# Editing a nanobody against archaeal CutA

The surface this nanobody covers on CutA, an archaeal divalent cation tolerance protein, consists mainly of two helical stretches and nearby loops. It mixes charged side chains with hydrophobic patches and exposed backbone.

Target sequence: MPADPDIYKIGVNIPAEFLEKLMDSVNDVMEPLYPNYDRTYMYWPVKGTWRPLPGANPYNGTVGKIEVADEMRIEFAVKKKDLEKVVRMIAEVHPYEEPAIDVIPMISWRSLTPSDAD

Starting nanobody: QVQLVESGGGLVQAGGSLRLSCAASGFTISGANVYWYRQAPGKEREWVAAIYGRFGDTRYADSVKGRFTISRDNAKNTVYLQMNSLKPEDTAVYYCNVIKPYIIGGPDNYWGQGTQVTVSA

Predicted complex (target, then binder):
Amino acid sequence: MPADPDIYKIGVNIPAEFLEKLMDSVNDVMEPLYPNYDRTYMYWPVKGTWRPLPGANPYNGTVGKIEVADEMRIEFAVKKKDLEKVVRMIAEVHPYEEPAIDVIPMISWRSLTPSDAD
Amino acid sequence: QVQLVESGGGLVQAGGSLRLSCAASGFTISGANVYWYRQAPGKEREWVAAIYGRFGDTRYADSVKGRFTISRDNAKNTVYLQMNSLKPEDTAVYYCNVIKPYIIGGPDNYWGQGTQVTVSA
């Protein structure tokens, strides 16, 4: 892992009715990664699944019964300088008390293909 | 049971001010996200402002930044929208929307009945 990566990949699952709010609110607090484009995300439908175990106090579902829910997965890149603001905003907008926000250090592909200054 | 009661709307001249209230019952408002939306006749509903439950941050639509302020009074379990420097284009029915946090199963999503704001030239 680089000791101090310049960009991070963010990923999170969210119910579809909150996706637009998330995209708009995140865009408000981050600098565009590429010039002349903002609001750049990738998202797709997913299924979430879980089974409450003995000792769980299931709000929705039954101990021992597999549950399935529809959600949207959204992924995008963010500069390190905006990382804290973006993660904070996701947690603000997200309807879950404990959203699963993935924060993954990245190596920019351009750093691996430096151009010759000649 | 969650109930939302909006109040504070009315008729005001351009440049004037109004304060809208959204009083909640059935939960503590400090833990929920609260949004203000507005809808003018023949137009789609548009987002105006938000106050978030987790960290207390606020957000505003570009059309109202610097003129509107959203706030929360935990003692009264109420969210306010202070609207200053009102313009005729602010004329709309204003709605309070509350999203309660949840663990699994989807969010509770509550809407108030709306309060009319009319700004005359």

Numbering runs sequentially along each chain, without an antibody scheme. Of the nanobody's three binding loops, CDR1 and CDR2 lie mostly against the target helices bearing K21 and E92, while CDR3 reaches the target loop around P95 to E97.

Each variant is made from the running best, initially the starting nanobody, and compared with it. All structures and effects on binding are computed, and none has been tested experimentally.

## F55H

Binder F55, in CDR2, rests against target R88, A91 and E92, and its backbone hydrogen-bonds to E92. With histidine here, computed binding goes down, so phenylalanine stays. The variant cannot be placed reliably on the target, but a smaller, more polar ring may cover this helix less well.

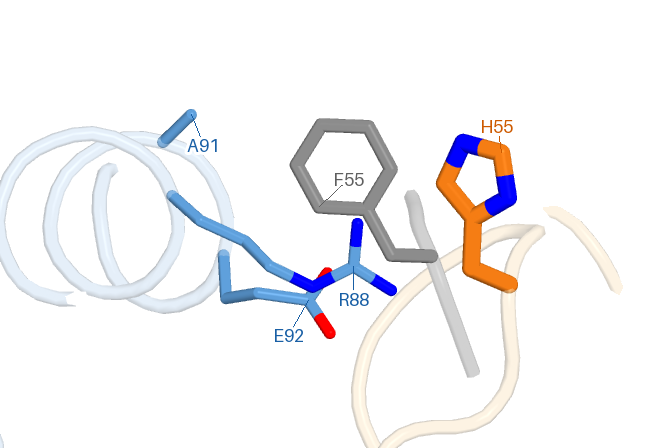
F55H laid onto the earlier design's pose, with the old side chain gray, the new one orange, and target R88, A91 and E92 blue. Here and below, any dashes link polar atoms that lie close in one sampled model; the description keeps to bonds found in a majority of the models.

## G106S

Binder G106, in CDR3, has no consistent contact with CutA. Serine makes computed binding go up, and this variant becomes the running best. It finds no steady partner either, so contacts do not explain the gain. Serine allows fewer backbone shapes than glycine and might steady the loop.

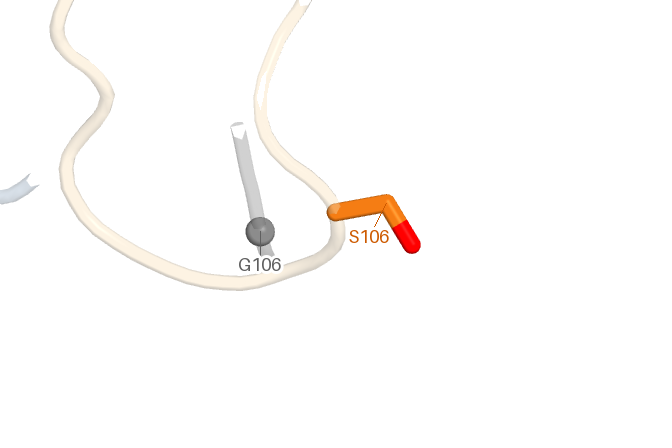
G106S, with no target residue near enough to be drawn.

## Y52H

In CDR2, binder Y52 lies against target M89, E92 and V93. Computed binding goes down sharply with histidine, and the edit is dropped. No dependable pose emerges. The methionine and valine offer a hydrophobic patch that probably suits the larger tyrosine ring.

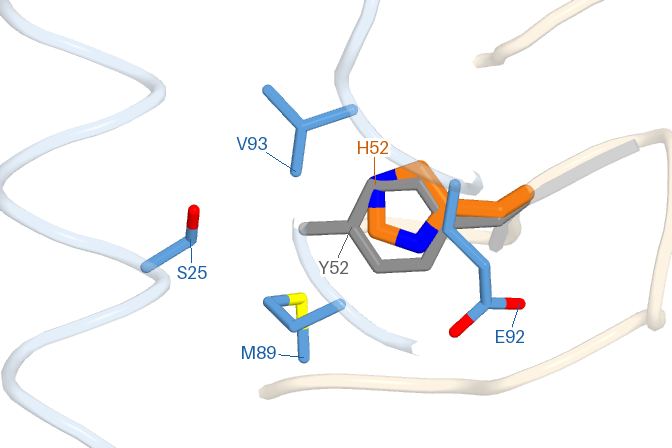
Y52H laid onto the earlier design's pose, beside target S25, M89, E92 and V93.

## G56Y

Binder G56, also in CDR2, only grazes target E92. Tyrosine leaves computed binding about level and is not kept. Despite its size, it too just brushes E92, while binder I103 loses its packing against target E97. The ring seems to find little to hold.

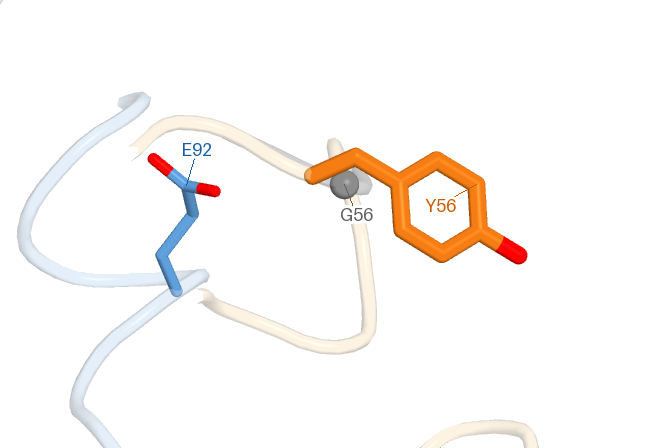
G56Y near target E92.

## R59Y

Binder R59, in CDR2, contacts target S25 and M89 and forms a salt bridge with D28. When tyrosine replaces it, computed binding goes down steeply, so arginine remains. The variant's placement is uncertain, but a neutral ring cannot replace the charge pairing with aspartate, which is a likely cost.

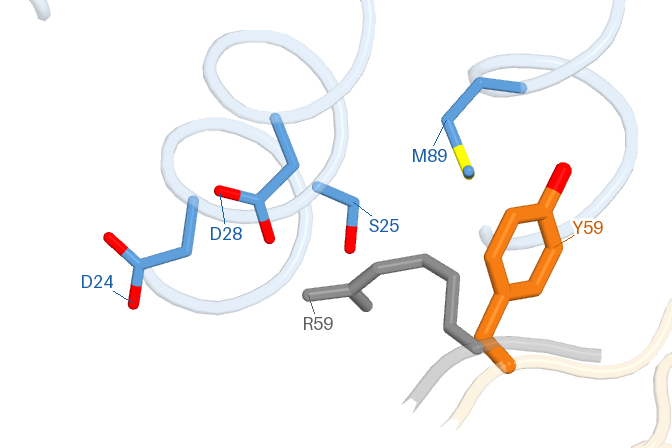
R59Y with target D24, S25, D28 and M89.

## D57N

Binder D57, in CDR2, forms a salt bridge with target R88. It also touches target E92, hydrogen-bonding to it through backbone, which brings two negative charges close. Asparagine sends computed binding far down and is discarded. The model gives no trustworthy pose. The attraction to R88 plausibly matters more than any relief from repulsion with E92.

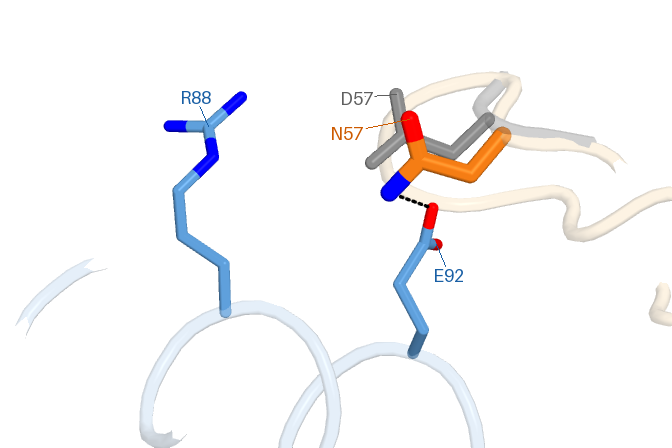
D57N with target R88 and E92.

## Y102H

In CDR3, binder Y102 leans on target P95 and Y96 and makes backbone-to-backbone hydrogen bonds with P95 and E97. Computed binding goes up with histidine, which joins G106S in the running best.

H102 keeps the E97 bond but trades the P95 and Y96 contacts for packing against target Y59. Binder D108 gains a hydrogen bond to that tyrosine, and binder R54 a backbone hydrogen bond to target E92. The smaller ring may let the loop settle more favorably.

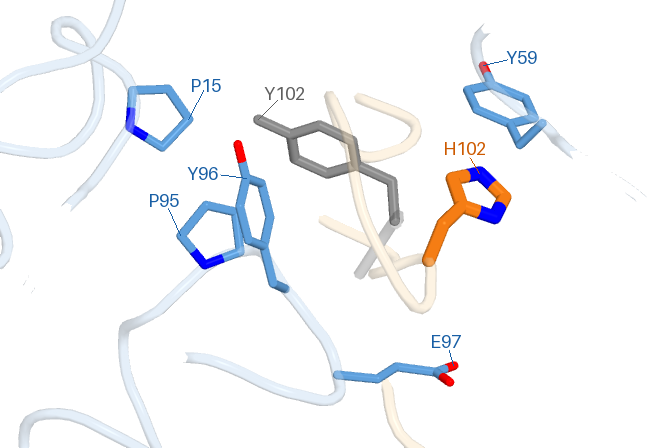
Y102H among target P15, Y59, P95, Y96 and E97.

## P101K

Next door in CDR3, binder P101 sits against target E97. With lysine, computed binding goes up, and the edit is carried forward.

K101 runs along target P95, Y96 and E97 and hydrogen-bonds to the backbone of A91, E92 and H94. Carbonyl oxygens at the end of a helix often lack partners, so the lysine's positive tip probably caps them. Binder I103 also gains backbone pairing with target E97 and E98 and packing against E98, although binder R54 loses its bond to the backbone of target Y96.

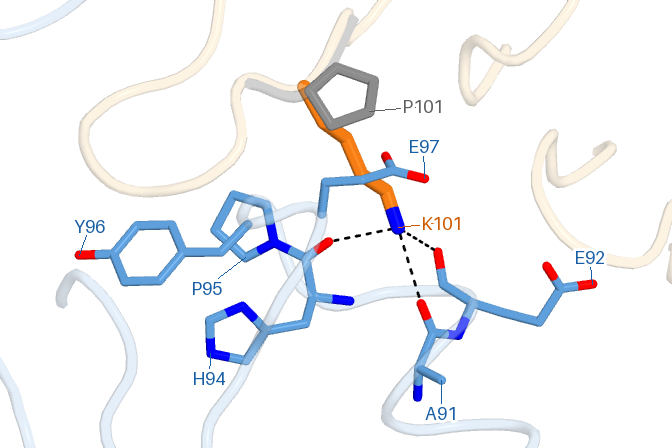
P101K with target A91, E92 and H94 through E97.

## P107W

Binder P107, further along CDR3, touches target F18 and P95. Computed binding goes up when it becomes tryptophan, so the running best takes this edit too. W107 retains both partners and adds target P15, E17 and Y96. Its broad ring likely buries enough extra surface to outweigh a lost backbone hydrogen bond from binder S106 to target N60.

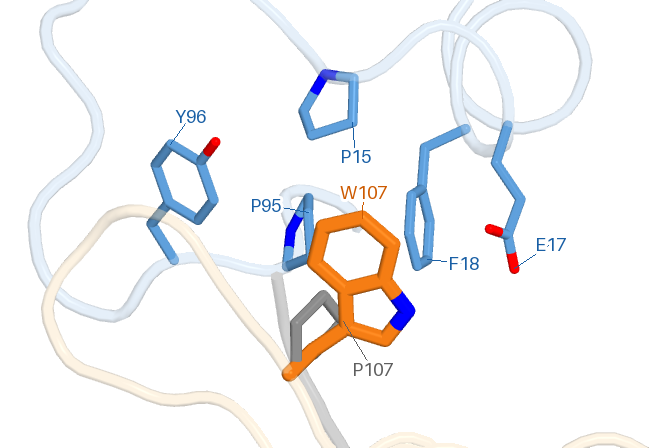
P107W with target P15, E17, F18, P95 and Y96.

## H102R

Binder H102 rests on target Y59 and pairs its backbone with that of E97. Arginine leaves computed binding essentially unchanged, and histidine stays. R102 preserves both contacts and adds a hydrogen bond to Y59, whose benefit may be offset by the cost of ordering a long side chain.

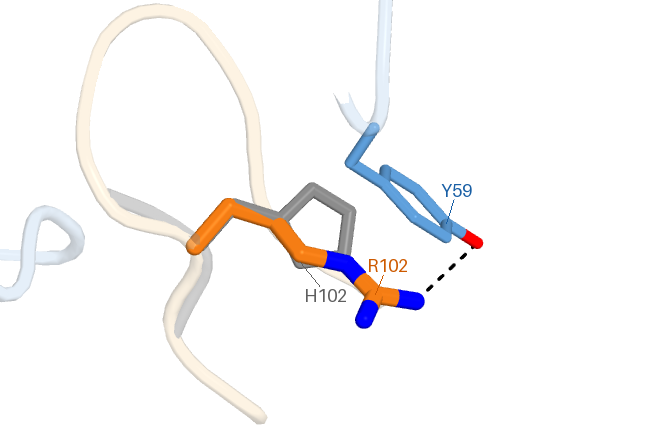
H102R beside target Y59.

## H102I

The same histidine, with its contacts to target Y59 and E97, now becomes isoleucine. Computed binding goes down, and the edit is set aside. The E97 backbone bond survives, but the Y59 packing disappears and binder I104 loses contact with target W50. Histidine and arginine both reach Y59, whereas tyrosine and isoleucine do not, suggesting that this contact matters.

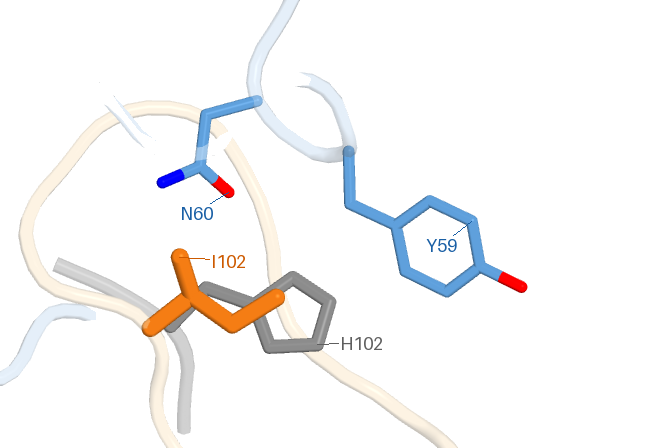
H102I with target Y59 and N60.

## N33W

In CDR1, binder N33 hydrogen-bonds to the backbone of target E92. Tryptophan drives computed binding down by a large margin, so asparagine is retained. With no reliable pose the cause is uncertain, but the bulky ring could both break that bond and crowd the helix.

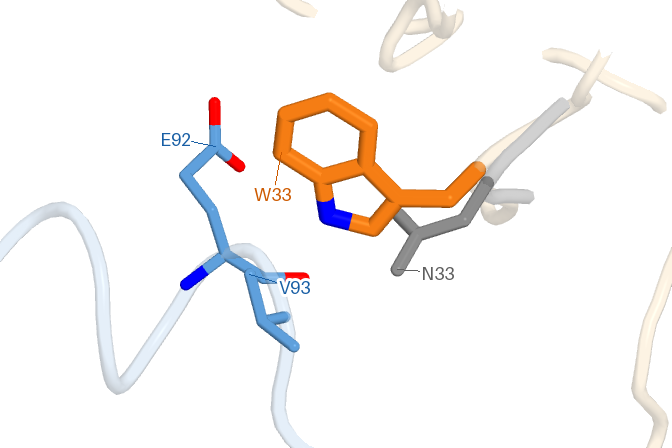
N33W laid onto the earlier design's pose, near target E92 and V93.

## S106Y

In the running best, CDR3 residue S106 now touches target N60. Computed binding holds roughly steady with tyrosine, which is not adopted. Y106 contacts target Y59, N60 and E67 and hydrogen-bonds to E67, yet the extra contacts bring no clear gain. Perhaps simply replacing glycine is what helps here.

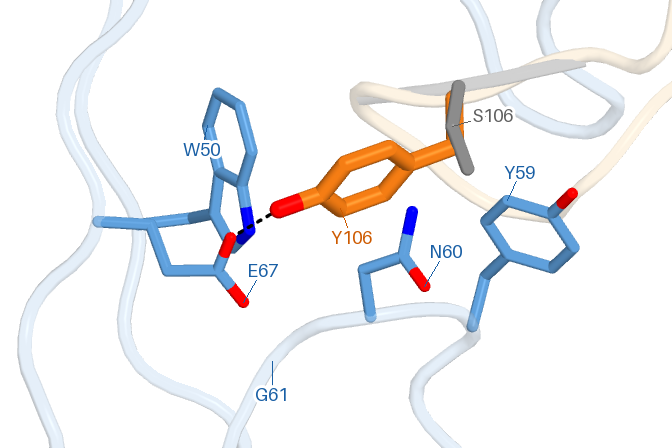
S106Y with target W50, Y59, N60, G61 and E67.

## I104L

Binder I104, in CDR3, nestles against target W50 and Y96. Switching to leucine makes little difference to computed binding, and isoleucine stays. L104 touches only Y96, which suggests that a similar hydrophobic side chain suffices even without the W50 contact.

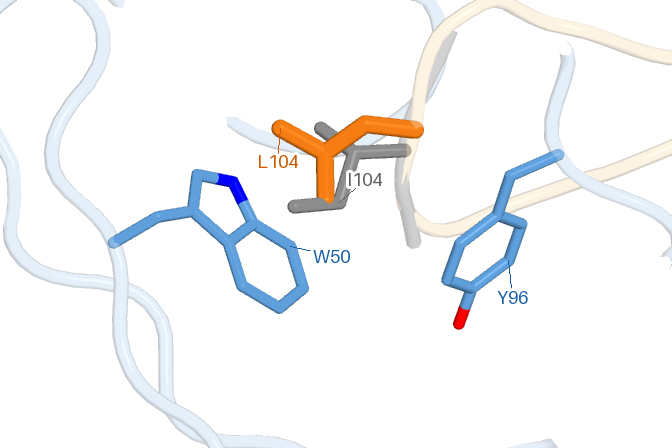
I104L with target W50 and Y96.

## F55R

Back in CDR2, binder F55 now lies against target R88 and E92, still with its backbone bond to E92. Computed binding goes down with arginine, and the running best stands.

R55 loses those contacts and puts a positive charge near R88. Binder Y52 also parts from target M89, and binder R54 loses its A91 packing and E92 backbone bond. Charge repulsion may be unsettling the whole loop.

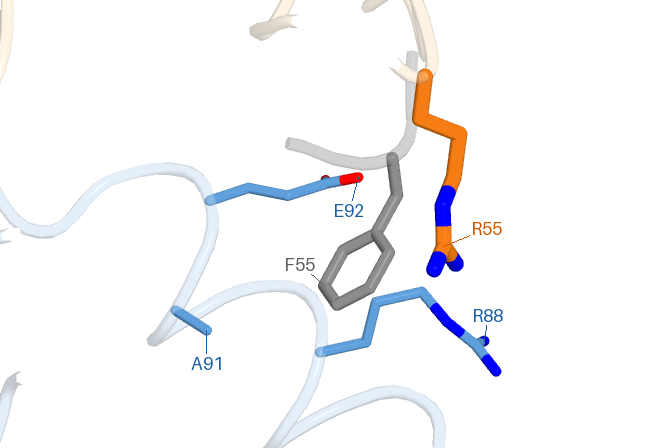
F55R with target R88, A91 and E92.

## K101I

Binder K101 bonds to the backbone of target A91, E92 and H94 while lying along P95 to E97. Isoleucine brings computed binding down, so lysine is kept.

I101 preserves the packing but cannot make the side-chain hydrogen bonds. New bonds from binder R54, H102 and W107 to target A91, P95 and E17, respectively, do not make up the loss. Since proline also fares worse than lysine, the charged tip is the likely advantage.

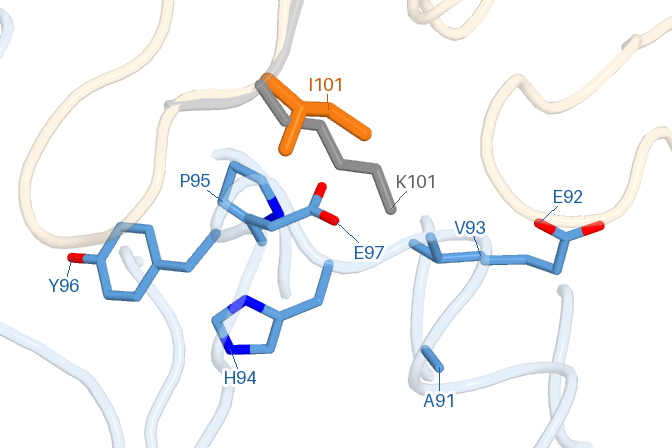
K101I with target A91 through E97.

## G53Y

Binder G53, in CDR2, makes only glancing contact with target E92. Computed binding stays about where it was with tyrosine, and the edit is left out. Y53 hydrogen-bonds to target E97, binder F55 gains a backbone bond to target R88, and binder I103 gains packing against E97. These added contacts leave the flat outcome unexplained.

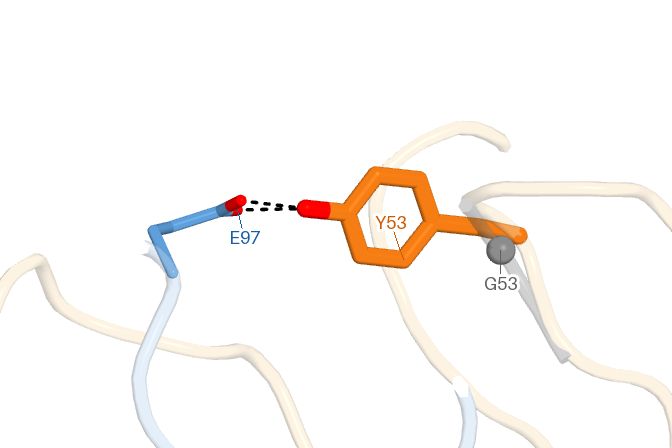
G53Y beside target E97.

## The overall best and what CutA favors

The best design carries P101K/Y102H/G106S/P107W, all in CDR3, and its computed binding is far above that of the start, with a confidently modeled interface.

Final nanobody: QVQLVESGGGLVQAGGSLRLSCAASGFTISGANVYWYRQAPGKEREWVAAIYGRFGDTRYADSVKGRFTISRDNAKNTVYLQMNSLKPEDTAVYYCNVIKKHIIGSWDNYWGQGTQVTVSA

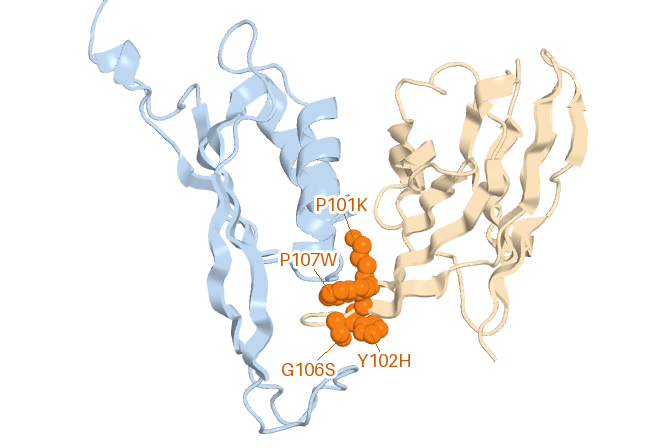
The final complex, with the target pale blue, the binder pale orange and side chains that differ from the start as orange spheres.

Against the target helices, the predictions favor keeping the binder's small polar N33, aromatic Y52 and F55, and charged D57 and R59, which pair with target R88 and D28. In CDR3, they favor lysine at 101 to meet the backbone at the helix end, histidine or arginine at 102 to reach target Y59, and tryptophan at 107 to cover the patch around target F18 and P95. Binder 106 does comparably with serine or tyrosine, and 104 with isoleucine or leucine, while tyrosine at 53 or 56 adds no clear benefit.

The predictions argue against a bulky ring at binder 33, histidine at 52 or 55, a positive charge at 55 beside target R88, removing either salt bridge, and isoleucine at 101 or 102.